The target is the ChsH2 C-terminal OB-fold domain-containing protein from bacteria.

Target sequence: MSAEFVSDLPSEVAPETSCPPIRSGIFTHSVSGENDEPSLLGGYCCACDSYHFPRSRYCRRCLGAVEEARIGGSGRIYSFTAVRTKPPFGLPQPYGVGFVDLTHSGLRVLGLIDPGSIDDCVIGDPVVLAVKPLGHDGTGQACLRPYFTLMKNDTKPAGSRA

Starting binder sequence: GLRRLAEFLESATPKTPEQASRFLKRFVEEFYEEMKEDSEEDFERFQKKLKRLLKDFKGDGTDYFAGFFDLFFPQ

Predicted complex (target, then binder):
């Protein structure tokens, strides 16, 4: 088996969840598609009106129940760095890491920054979460990971032949 | 090991975005090398210490690194 089978690189639709998430319950990864903006999943305490990430079963302030909640996927870069040493788990080299202030929940989270955008990042830039295959898990299996991508303000076609 | 990284964290608390960026760079670069040499028990103690040291970074005790480790490390 080596001749014809690779004639078409898998450019067709990749199965929506052909690989598992790196960890369940921390980010959305549904196959809904059209309107589902990716979000981190954390906790919400109704009694304290506060969000948490990661989620715990009980609120740290009041010990009340904490429900799973979308804490957002849009925000602004608070700080970031490019990491140029060899990463674990098949992550690209270099890759980005940064603190992001999420708009919806007000939480500051530490997350991966899209390596394709790291050289264009500026503190304060708007970002949005993407959930895509990125690297692999500890067994070598490909997995979905969330990472923040730049939301460029130039959505207007800037003279491209669009 | 992690003791050296923890001592670094205690000596410098980032107060600006630029300081936080330098902190992240050093943290990430040193963290993996230190973790390769330490036990999982030392890692859990380190995570708790890190959370406490960075509690004031945005005020009330966000678990920045717990969420990051869950997204980065498989378990």
């Amino acid at each position: 088996m080596s001749a014809e089978f690779v004639s078409d690189l898998p450019s067709e639709v990749a199965p929506e969840t052909s690989c598992p998430p790196i960890r369940s319950g921390i980010f959305t990864h549904s196959v809904s598609g059209e309107n589902d903006e990716p979000s981190l999943l954390g906790g919400y305490c109704c009694a304290c009106d506060s969000y948490h990430f990661p989620r715990s079963r009980y609120c740290r302030r009041c010990l009340g129940a904490v429900e799973e909640a979308r804490i957002g996927g849009s925000g602004r870069i608070y700080s970031f760095t490019a990491v140029r040493t060899k990463p674990p788990f098949g992550l690209p080299q270099p890759y980005g890491v940064g603190f992001v202030d999420l708009t919806h929940s007000g939480l500051r989270v530490l997350g991966l920054i899209d390596p394709g955008s790291i050289d264009d990042c500026v503190i304060g830039d708007p970002v949005v979460l993407a959930v895509k295959p990125l690297g692999h898990d500890g067994t070598g299996q490909a997995c979905l990971r969330p990472y923040f991508t730049l939301m460029k303000n130039d959505t207007k076609p800037a003279g491209s032949r669009a | 090991g992690l003791r050296r990284l923890a001592e670094f964290l205690e000596s410098a608390t980032p107060k600006t975005p630029e300081q936080a960026s330098r902190f992240l760079k050093r943290f990430v670069e040193e963290f993996y090398e230190e973790m390769k040499e330490d036990s999982e028990e030392d890692f859990e103690r380190f995570q708790k210490k890190l959370k406490r040291l960075l509690k004031d970074f945005k005020g009330d005790g966000t678990d920045y690194f717990a969420g990051f480790f869950d997204l980065f490390f498989p378990q």

Every structure and outcome here is a prediction model's reading of the interface, and none comes from an experiment.

## Mutant 1

What does p.Leu24Glu/p.Phe68Leu/p.Phe69Tyr do to the starting binder? Leu24 in helix 2 and Phe68 in helix 4 share the target's Val97 and Leu110, while Phe69 grazes target Arg23.

Prediction: This is expected to hurt badly, and the model finds no reliable pose. Burying glutamate against hydrophobic strands is a likely cause, though the changes are not tested separately.

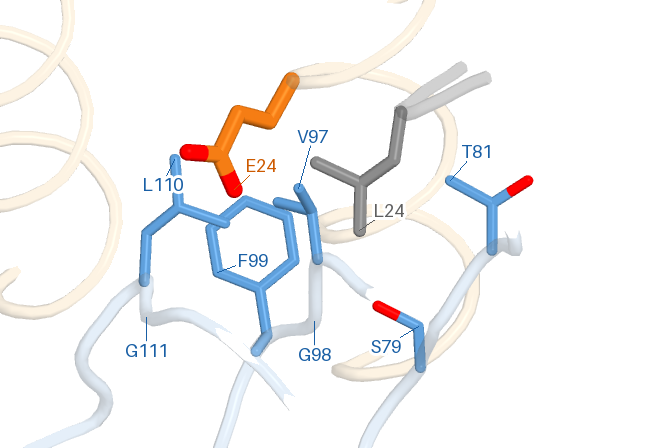
Binder p.Leu24Glu overlaid on the earlier pose, with the old side chain gray, the new one orange, and target residues including Val97, Phe99 and Leu110 blue. Each close-up shows one of several predicted models, with close polar atoms joined by dashes; the text goes by what most predictions agree on, which may be fewer bonds.

## Mutant 2

How does p.Asp63Val/p.Phe72Thr fare? The binder's loop residue Asp63 forms a salt bridge with target Arg60, and Phe72 in helix 4 rests against target Pro88, Leu91, Tyr95 and Leu112.

Prediction: The pair is expected to hurt, leaving the binder's placement uncertain. Threonine may be too small and polar for that hydrophobic pocket.

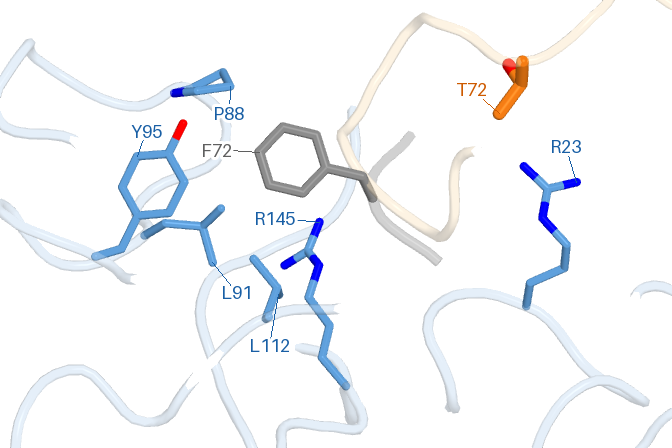
Binder p.Phe72Thr overlaid on the earlier pose, near target Pro88, Leu91 and Leu112.

## Mutant 3

What follows from p.Ala20Arg/p.Phe73Gln? Ala20 in helix 2 touches target Tyr78. Phe73, in the binder's tail, lies against target Phe89 and hydrogen-bonds to target Arg23 through its backbone.

Prediction: These changes are expected to hurt, and no dependable complex emerges. Lost aromatic packing or a poorly accommodated arginine could be responsible.

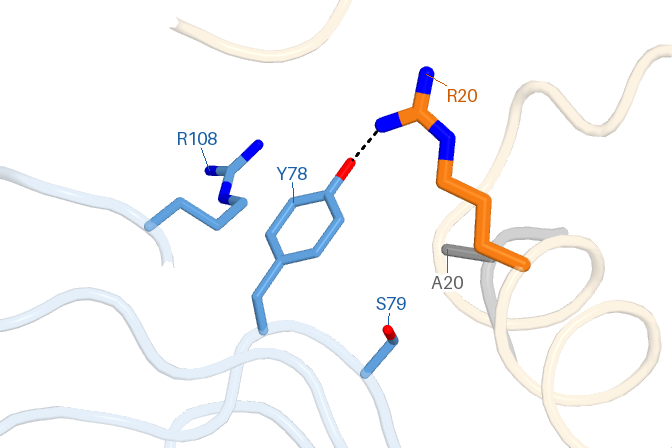
Binder p.Ala20Arg with target Tyr78, Ser79 and Arg108.

## Mutant 4

What about p.Asp60Trp/p.Phe68Met/p.Asp70Tyr? The binder's loop residue Asp60 brushes target Arg61, Phe68 covers target Val97, Leu110 and Gly111, and Asp70 in helix 4 forms a salt bridge with target Arg23.

Prediction: Little difference is expected, so the starting design remains the running best. In a shifted pose, Trp60 reaches target Phe99 and Met68 keeps only target Leu110. Tyr70 meets target Ile26, Phe53 and Pro146 and hydrogen-bonds to the Leu110 backbone. The gains may offset the losses.

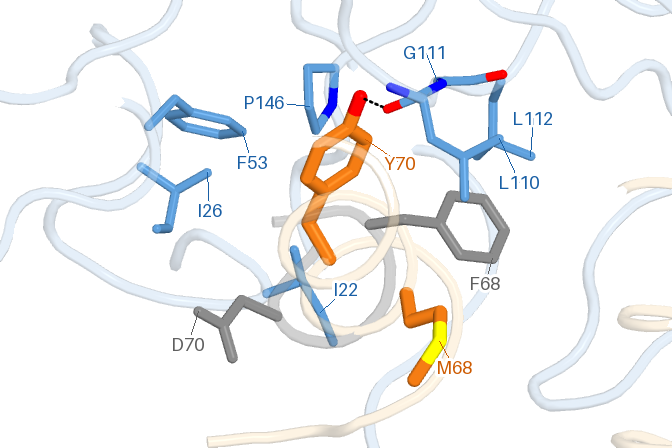
Binder p.Asp70Tyr/p.Phe68Met with target Ile26, Phe53, Leu110 and Pro146.

## Mutant 5

Where does p.Pro17Val/p.Lys58Gln/p.Asp70Trp lead? Pro17 in helix 2 sits against target Tyr78 and Ile123, the loop residue Lys58 has no lasting target contact, and Asp70 pairs with target Arg23.

Prediction: It is expected to hurt, with no trustworthy pose. Since mutant 4 tolerates losing the salt bridge, tryptophan's bulk or the missing proline seems a likelier cause.

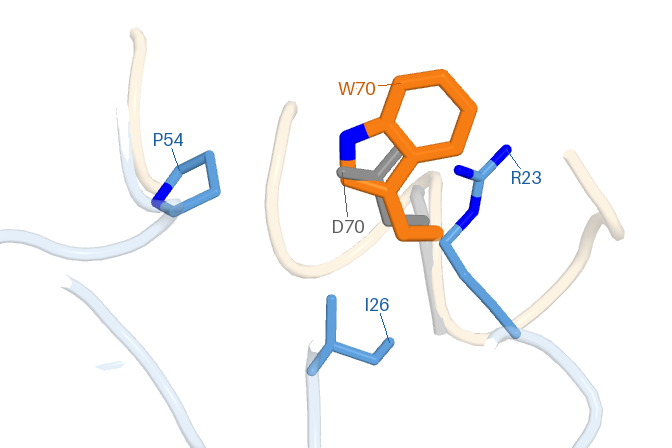
Binder p.Asp70Trp with target Arg23, Ile26 and Pro54.

## Mutant 6

What is the effect of p.Tyr32His/p.Phe57Gln? Tyr32 in helix 2 leans on target Pro88, while the binder's loop residue Phe57 makes no regular contact.

Prediction: The pair is expected to help and becomes the running best. His32 lies against target Pro87 and Pro88 and hydrogen-bonds to target Thr85 and Tyr95. Its compact, polar ring seems suited to this loop edge. Gln57 stays off the interface, though it could contribute indirectly.

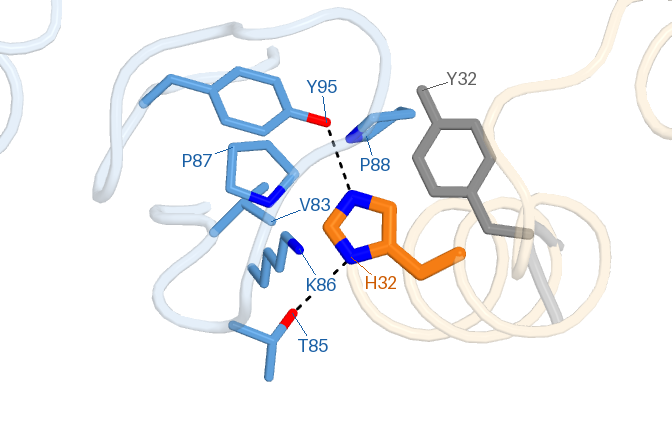
Binder p.Tyr32His with target Thr85, Pro87, Pro88 and Tyr95.

## Mutant 7

How does the new running best take p.Ala20Gln/p.Val28Phe/p.Phe72Leu? Ala20 now touches target Tyr78 and Phe99, Val28 in helix 2 touches target Val83 and Val97, and Phe72 touches target Phe89 and Leu91.

Prediction: Together these are expected to help, and all are carried forward. Gln20 adds a hydrogen bond to target Ser79, and Phe28 keeps valine's partners. Leu72 fits against target Leu91 and Leu112, its backbone bonding to target Arg145. Leucine may supply the hydrophobic bulk that threonine lacks, but the credit cannot be divided.

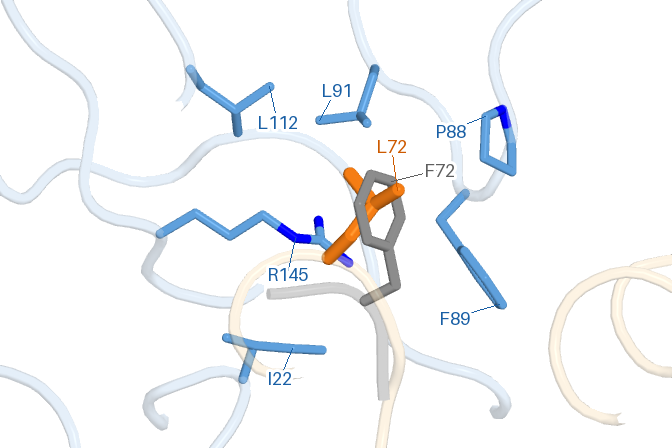
Binder p.Phe72Leu with target Leu91, Leu112 and Arg145.

## Mutant 8

What comes of p.Thr16Ser/p.Gln19Glu/p.Glu37Asp? The binder's loop residue Thr16 skims target Tyr78, while Gln19 in helix 2 and Glu37 in a loop have no steady target partner.

Prediction: No real difference is expected, and the running best stands. Contacts are unchanged, as one might expect of mild substitutions at the margins.

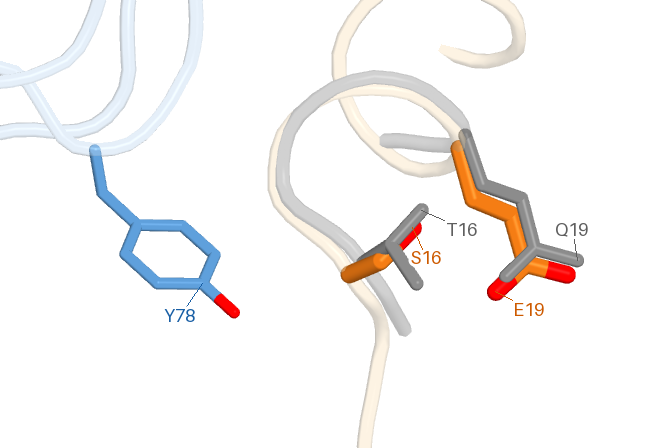
Binder p.Thr16Ser/p.Gln19Glu with target Tyr78.

## Mutant 9

How does p.Pro17Val/p.Phe28Trp/p.Leu71Lys turn out? Pro17 touches target Tyr78 and Ile123, and Phe28 touches target Val83 and Val97. Leu71 in helix 4 nestles among target Ile26, Phe27, Leu40, Phe53 and Pro146.

Prediction: This mutant is expected to hurt severely, and the model cannot place it with confidence. Lysine's charge probably suits that oily pocket poorly, and the other changes may add to the damage.

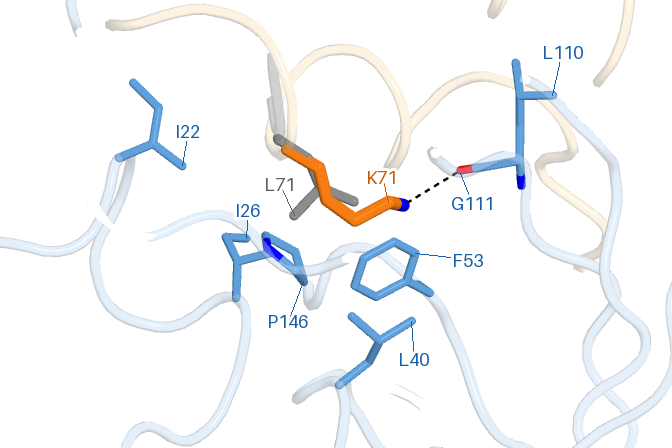
Binder p.Leu71Lys with target Ile26, Leu40, Phe53 and Pro146.

## Mutant 10

What happens with p.Ser21Gly/p.Glu40Asp/p.Pro74Asp? Ser21 in helix 2 hydrogen-bonds to the backbone of target Phe80, and Glu40 in helix 3 touches target Phe89. Pro74 in the tail contacts target Ile22, Phe89 and Asp137.

Prediction: The changes are expected to hurt. Gly21 loses the hydrogen bond and Asp40 loses its contact. Asp74 bonds to the backbone of target Gly138 but sits near target Asp137, where like charges probably repel.

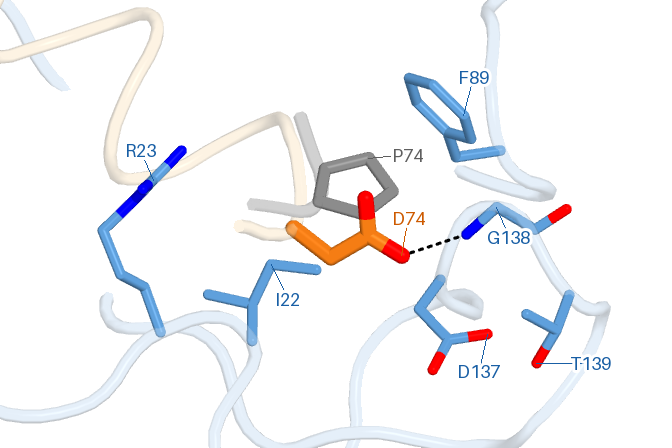
Binder p.Pro74Asp with target Phe89, Asp137 and Gly138.

## Mutant 11

What does p.Gly67Met/p.Phe68Trp/p.Asp70Trp do in helix 4? Gly67 lightly touches target Phe53 and Pro54, Phe68 spans target Val97, Leu110, Gly111 and Leu112, and Asp70 pairs with target Arg23.

Prediction: It is expected to hurt greatly. Met67 and Trp70 gain packing, both reaching target Phe53, but the salt bridge goes and Trp68 retains only target Leu110. So much added bulk may keep the helix from seating properly.

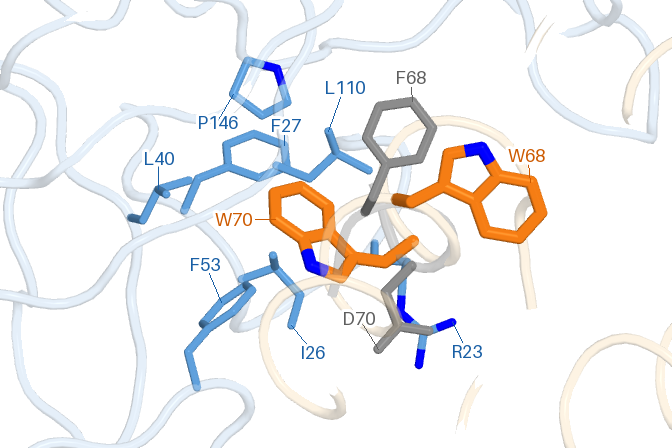
Binder p.Asp70Trp/p.Phe68Trp with target Arg23, Ile26, Phe53 and Leu110.

## Mutant 12

What should we expect from p.Glu37Phe/p.Glu40Tyr/p.Phe68Leu? Glu37 has no regular target partner, Glu40 touches target Phe89, and Phe68 lies across target Val97 and Leu110 through Leu112.

Prediction: This combination is expected to hurt. Neither new aromatic residue settles against the target, and Leu68 no longer reaches target Val97. Leucine may cover this strand surface less fully than phenylalanine.

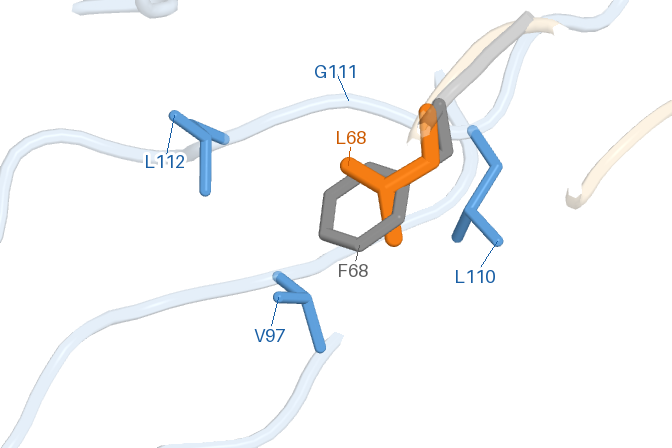
Binder p.Phe68Leu with target Val97, Leu110, Gly111 and Leu112.

## Mutant 13

What is the result of p.Leu9Ile/p.Glu37Asp? Leu9 in helix 1 just reaches target Phe99, and Glu37 lies off the interface.

Prediction: The effect is expected to be neutral, so neither change is kept. Ile9 sits more firmly on target Phe99, but the binder's Gln20 loses its bond to target Ser79, perhaps cancelling the gain.

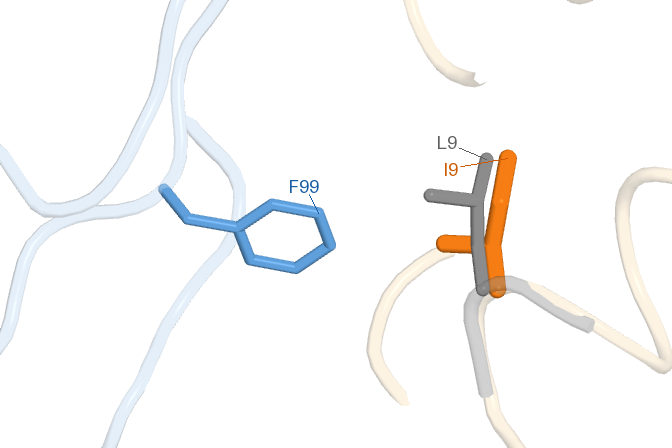
Binder p.Leu9Ile with target Phe99.

## Mutant 14

How does the binder respond to p.Phe28Arg/p.Phe43Ala? Phe28 rests on target Val83 and Val97, and Phe43 in helix 3 rests on target Pro88.

Prediction: The pair is expected to hurt a great deal. The pose shifts, Arg28 finds no steady partner, and Ala43 touches target Phe89. Binder Pro17 also leaves target Tyr78 and Ile123. A charge facing the two valines plausibly dislodges helix 2, though removing Phe43 could matter too.

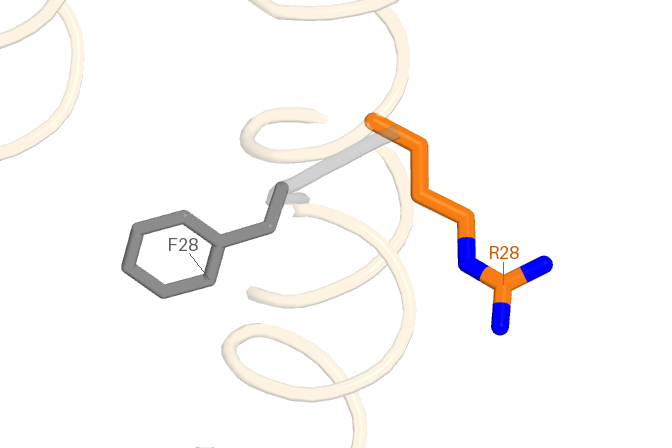
Binder p.Phe28Arg, with the old binder overlaid on the new pose and no target residue near enough to draw.

## Mutant 15

What does p.Pro17Arg/p.Lys25Leu/p.Phe68Met bring? Pro17 meets target Tyr78 and Ile123, Lys25 in helix 2 grazes target Thr81, and Phe68 covers target Val97 and Leu110 through Leu112.

Prediction: These are expected to hurt sharply. Arg17 keeps proline's partners, Leu25 touches target Thr81 and Val83, and Met68 holds only target Leu110. Backbone bonds from binder Lys15 to target Tyr78 and from binder Leu71 to target Arg145 vanish. Met68 also appears in the neutral mutant 4, so its reduced packing may not explain the whole loss.

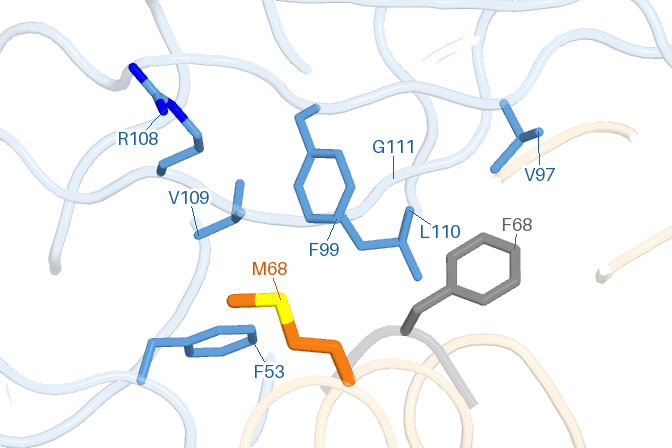
Binder p.Phe68Met with target Val97, Leu110 and Gly111.

## Mutant 16

What about p.Lys15Tyr/p.Thr62Val/p.Gly67Asp? The binder's loop residue Lys15 bonds through its backbone to target Tyr78, Thr62 in another loop has no stable contact, and Gly67 skims target Phe53 and Pro54.

Prediction: This mutant is expected to hurt considerably. Tyr15 keeps the backbone bond, while Val62 and Asp67 have no steady partners. Binder Leu24, Phe68 and Leu72 each lose some packing. Position 67 may have little room for a side chain, though the contacts leave the cause unclear.

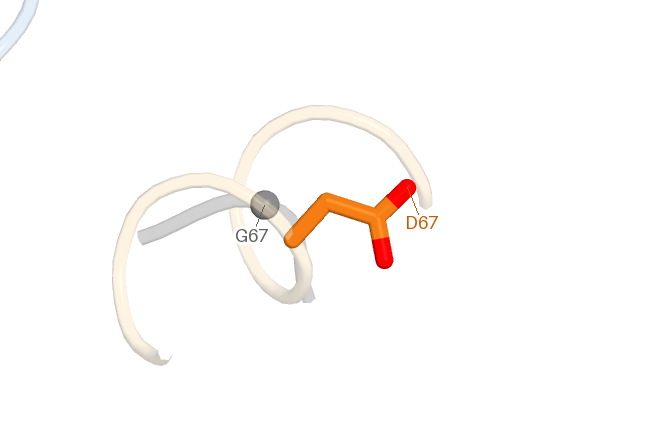
Binder p.Gly67Asp, with the old binder overlaid on the new pose and no target residue within drawing range.

## Mutant 17

Where does p.Pro17Phe/p.Ala66Ile/p.Phe68Val leave the design? Pro17 contacts target Tyr78 and Ile123, Ala66 in helix 4 contacts target Pro54, and Phe68 contacts target Val97 and Leu110 through Leu112.

Prediction: The set is expected to hurt badly and yields no convincing pose. Valine probably covers too little of the strands. Isoleucine and valine also branch close to the backbone, which can destabilize a helix.

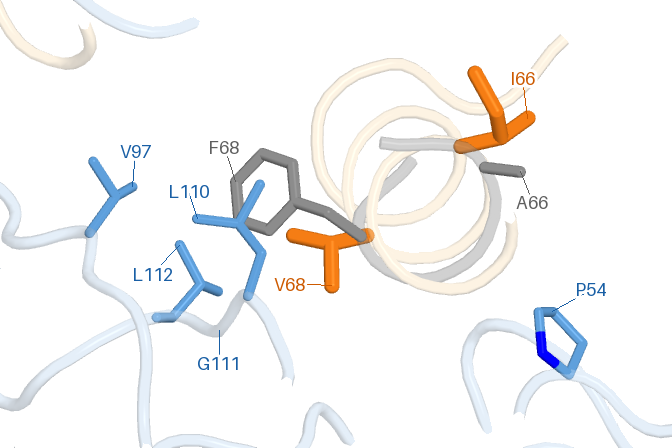
Binder p.Phe68Val/p.Ala66Ile with target Pro54, Val97 and Leu110.

## Mutant 18

What follows from p.Phe28Val/p.Gln47Arg/p.Asp63Met? Phe28 touches target Val83 and Val97, Gln47 in helix 3 has no lasting contact, and Asp63 forms a salt bridge with target Arg60.

Prediction: The changes are expected to help, making this the running best. The restored Val28 keeps both partners, and nearby His32 gains target Val83 and Pro87. Met63 trades the salt bridge for packing against target Pro54 and Arg60, while Arg47 stays off the interface. Valine may give His32 room, and methionine may offer reach that Val63 lacks, but neither is tested alone.

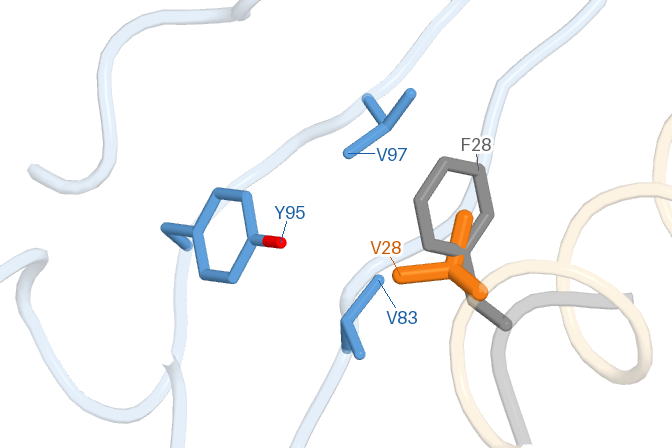
Binder p.Phe28Val with target Val83, Tyr95 and Val97.

## The overall best design

Mutant 18 is the best overall. It carries p.Ala20Gln/p.Tyr32His/p.Gln47Arg/p.Phe57Gln/p.Asp63Met/p.Phe72Leu and is predicted to be far better than the start, with a confidently modelled interface.

Final binder sequence: GLRRLAEFLESATPKTPEQQSRFLKRFVEEFHEEMKEDSEEDFERFRKKLKRLLKDQKGDGTMYFAGFFDLLFPQ

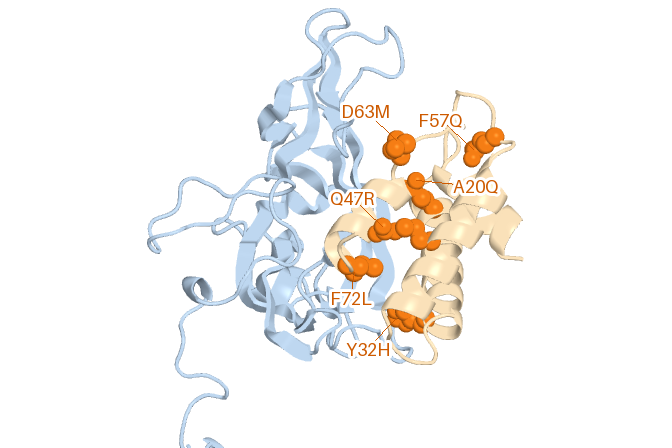
The whole final complex, with the target pale blue, the binder pale orange and side chains that differ from the start as orange spheres.

## What this target wants

The predictions favor hydrophobic cover for the target's strands around Val83, Val97, Phe99 and Leu110, supplied by binder Leu24, Phe68, and valine or phenylalanine at 28. Binder Leu71 and Leu72 extend that cover to target Ile26, Pro146 and Leu112, while their backbones bond to target Arg145.

Around this core, they favor polar side chains with specific partners: binder Gln20 for target Ser79, Ser21 for the target Phe80 backbone, and His32 for target Thr85 and Tyr95. Binder Asp70 pairs with target Arg23, although tyrosine is tolerated there in one combination. The preferred design also keeps Pro17 against target Tyr78, glycine at 67, and a long nonpolar side chain at 63 beside target Pro54 and Arg60.

The predictions argue against charges at binder positions 24, 28, 67 and 71, an acid near target Asp137, and crowding helix 4 with tryptophans. No mutant that replaces Pro17 or Phe68 improves on the running best. Because every mutant combines changes, these preferences for individual positions remain inferences.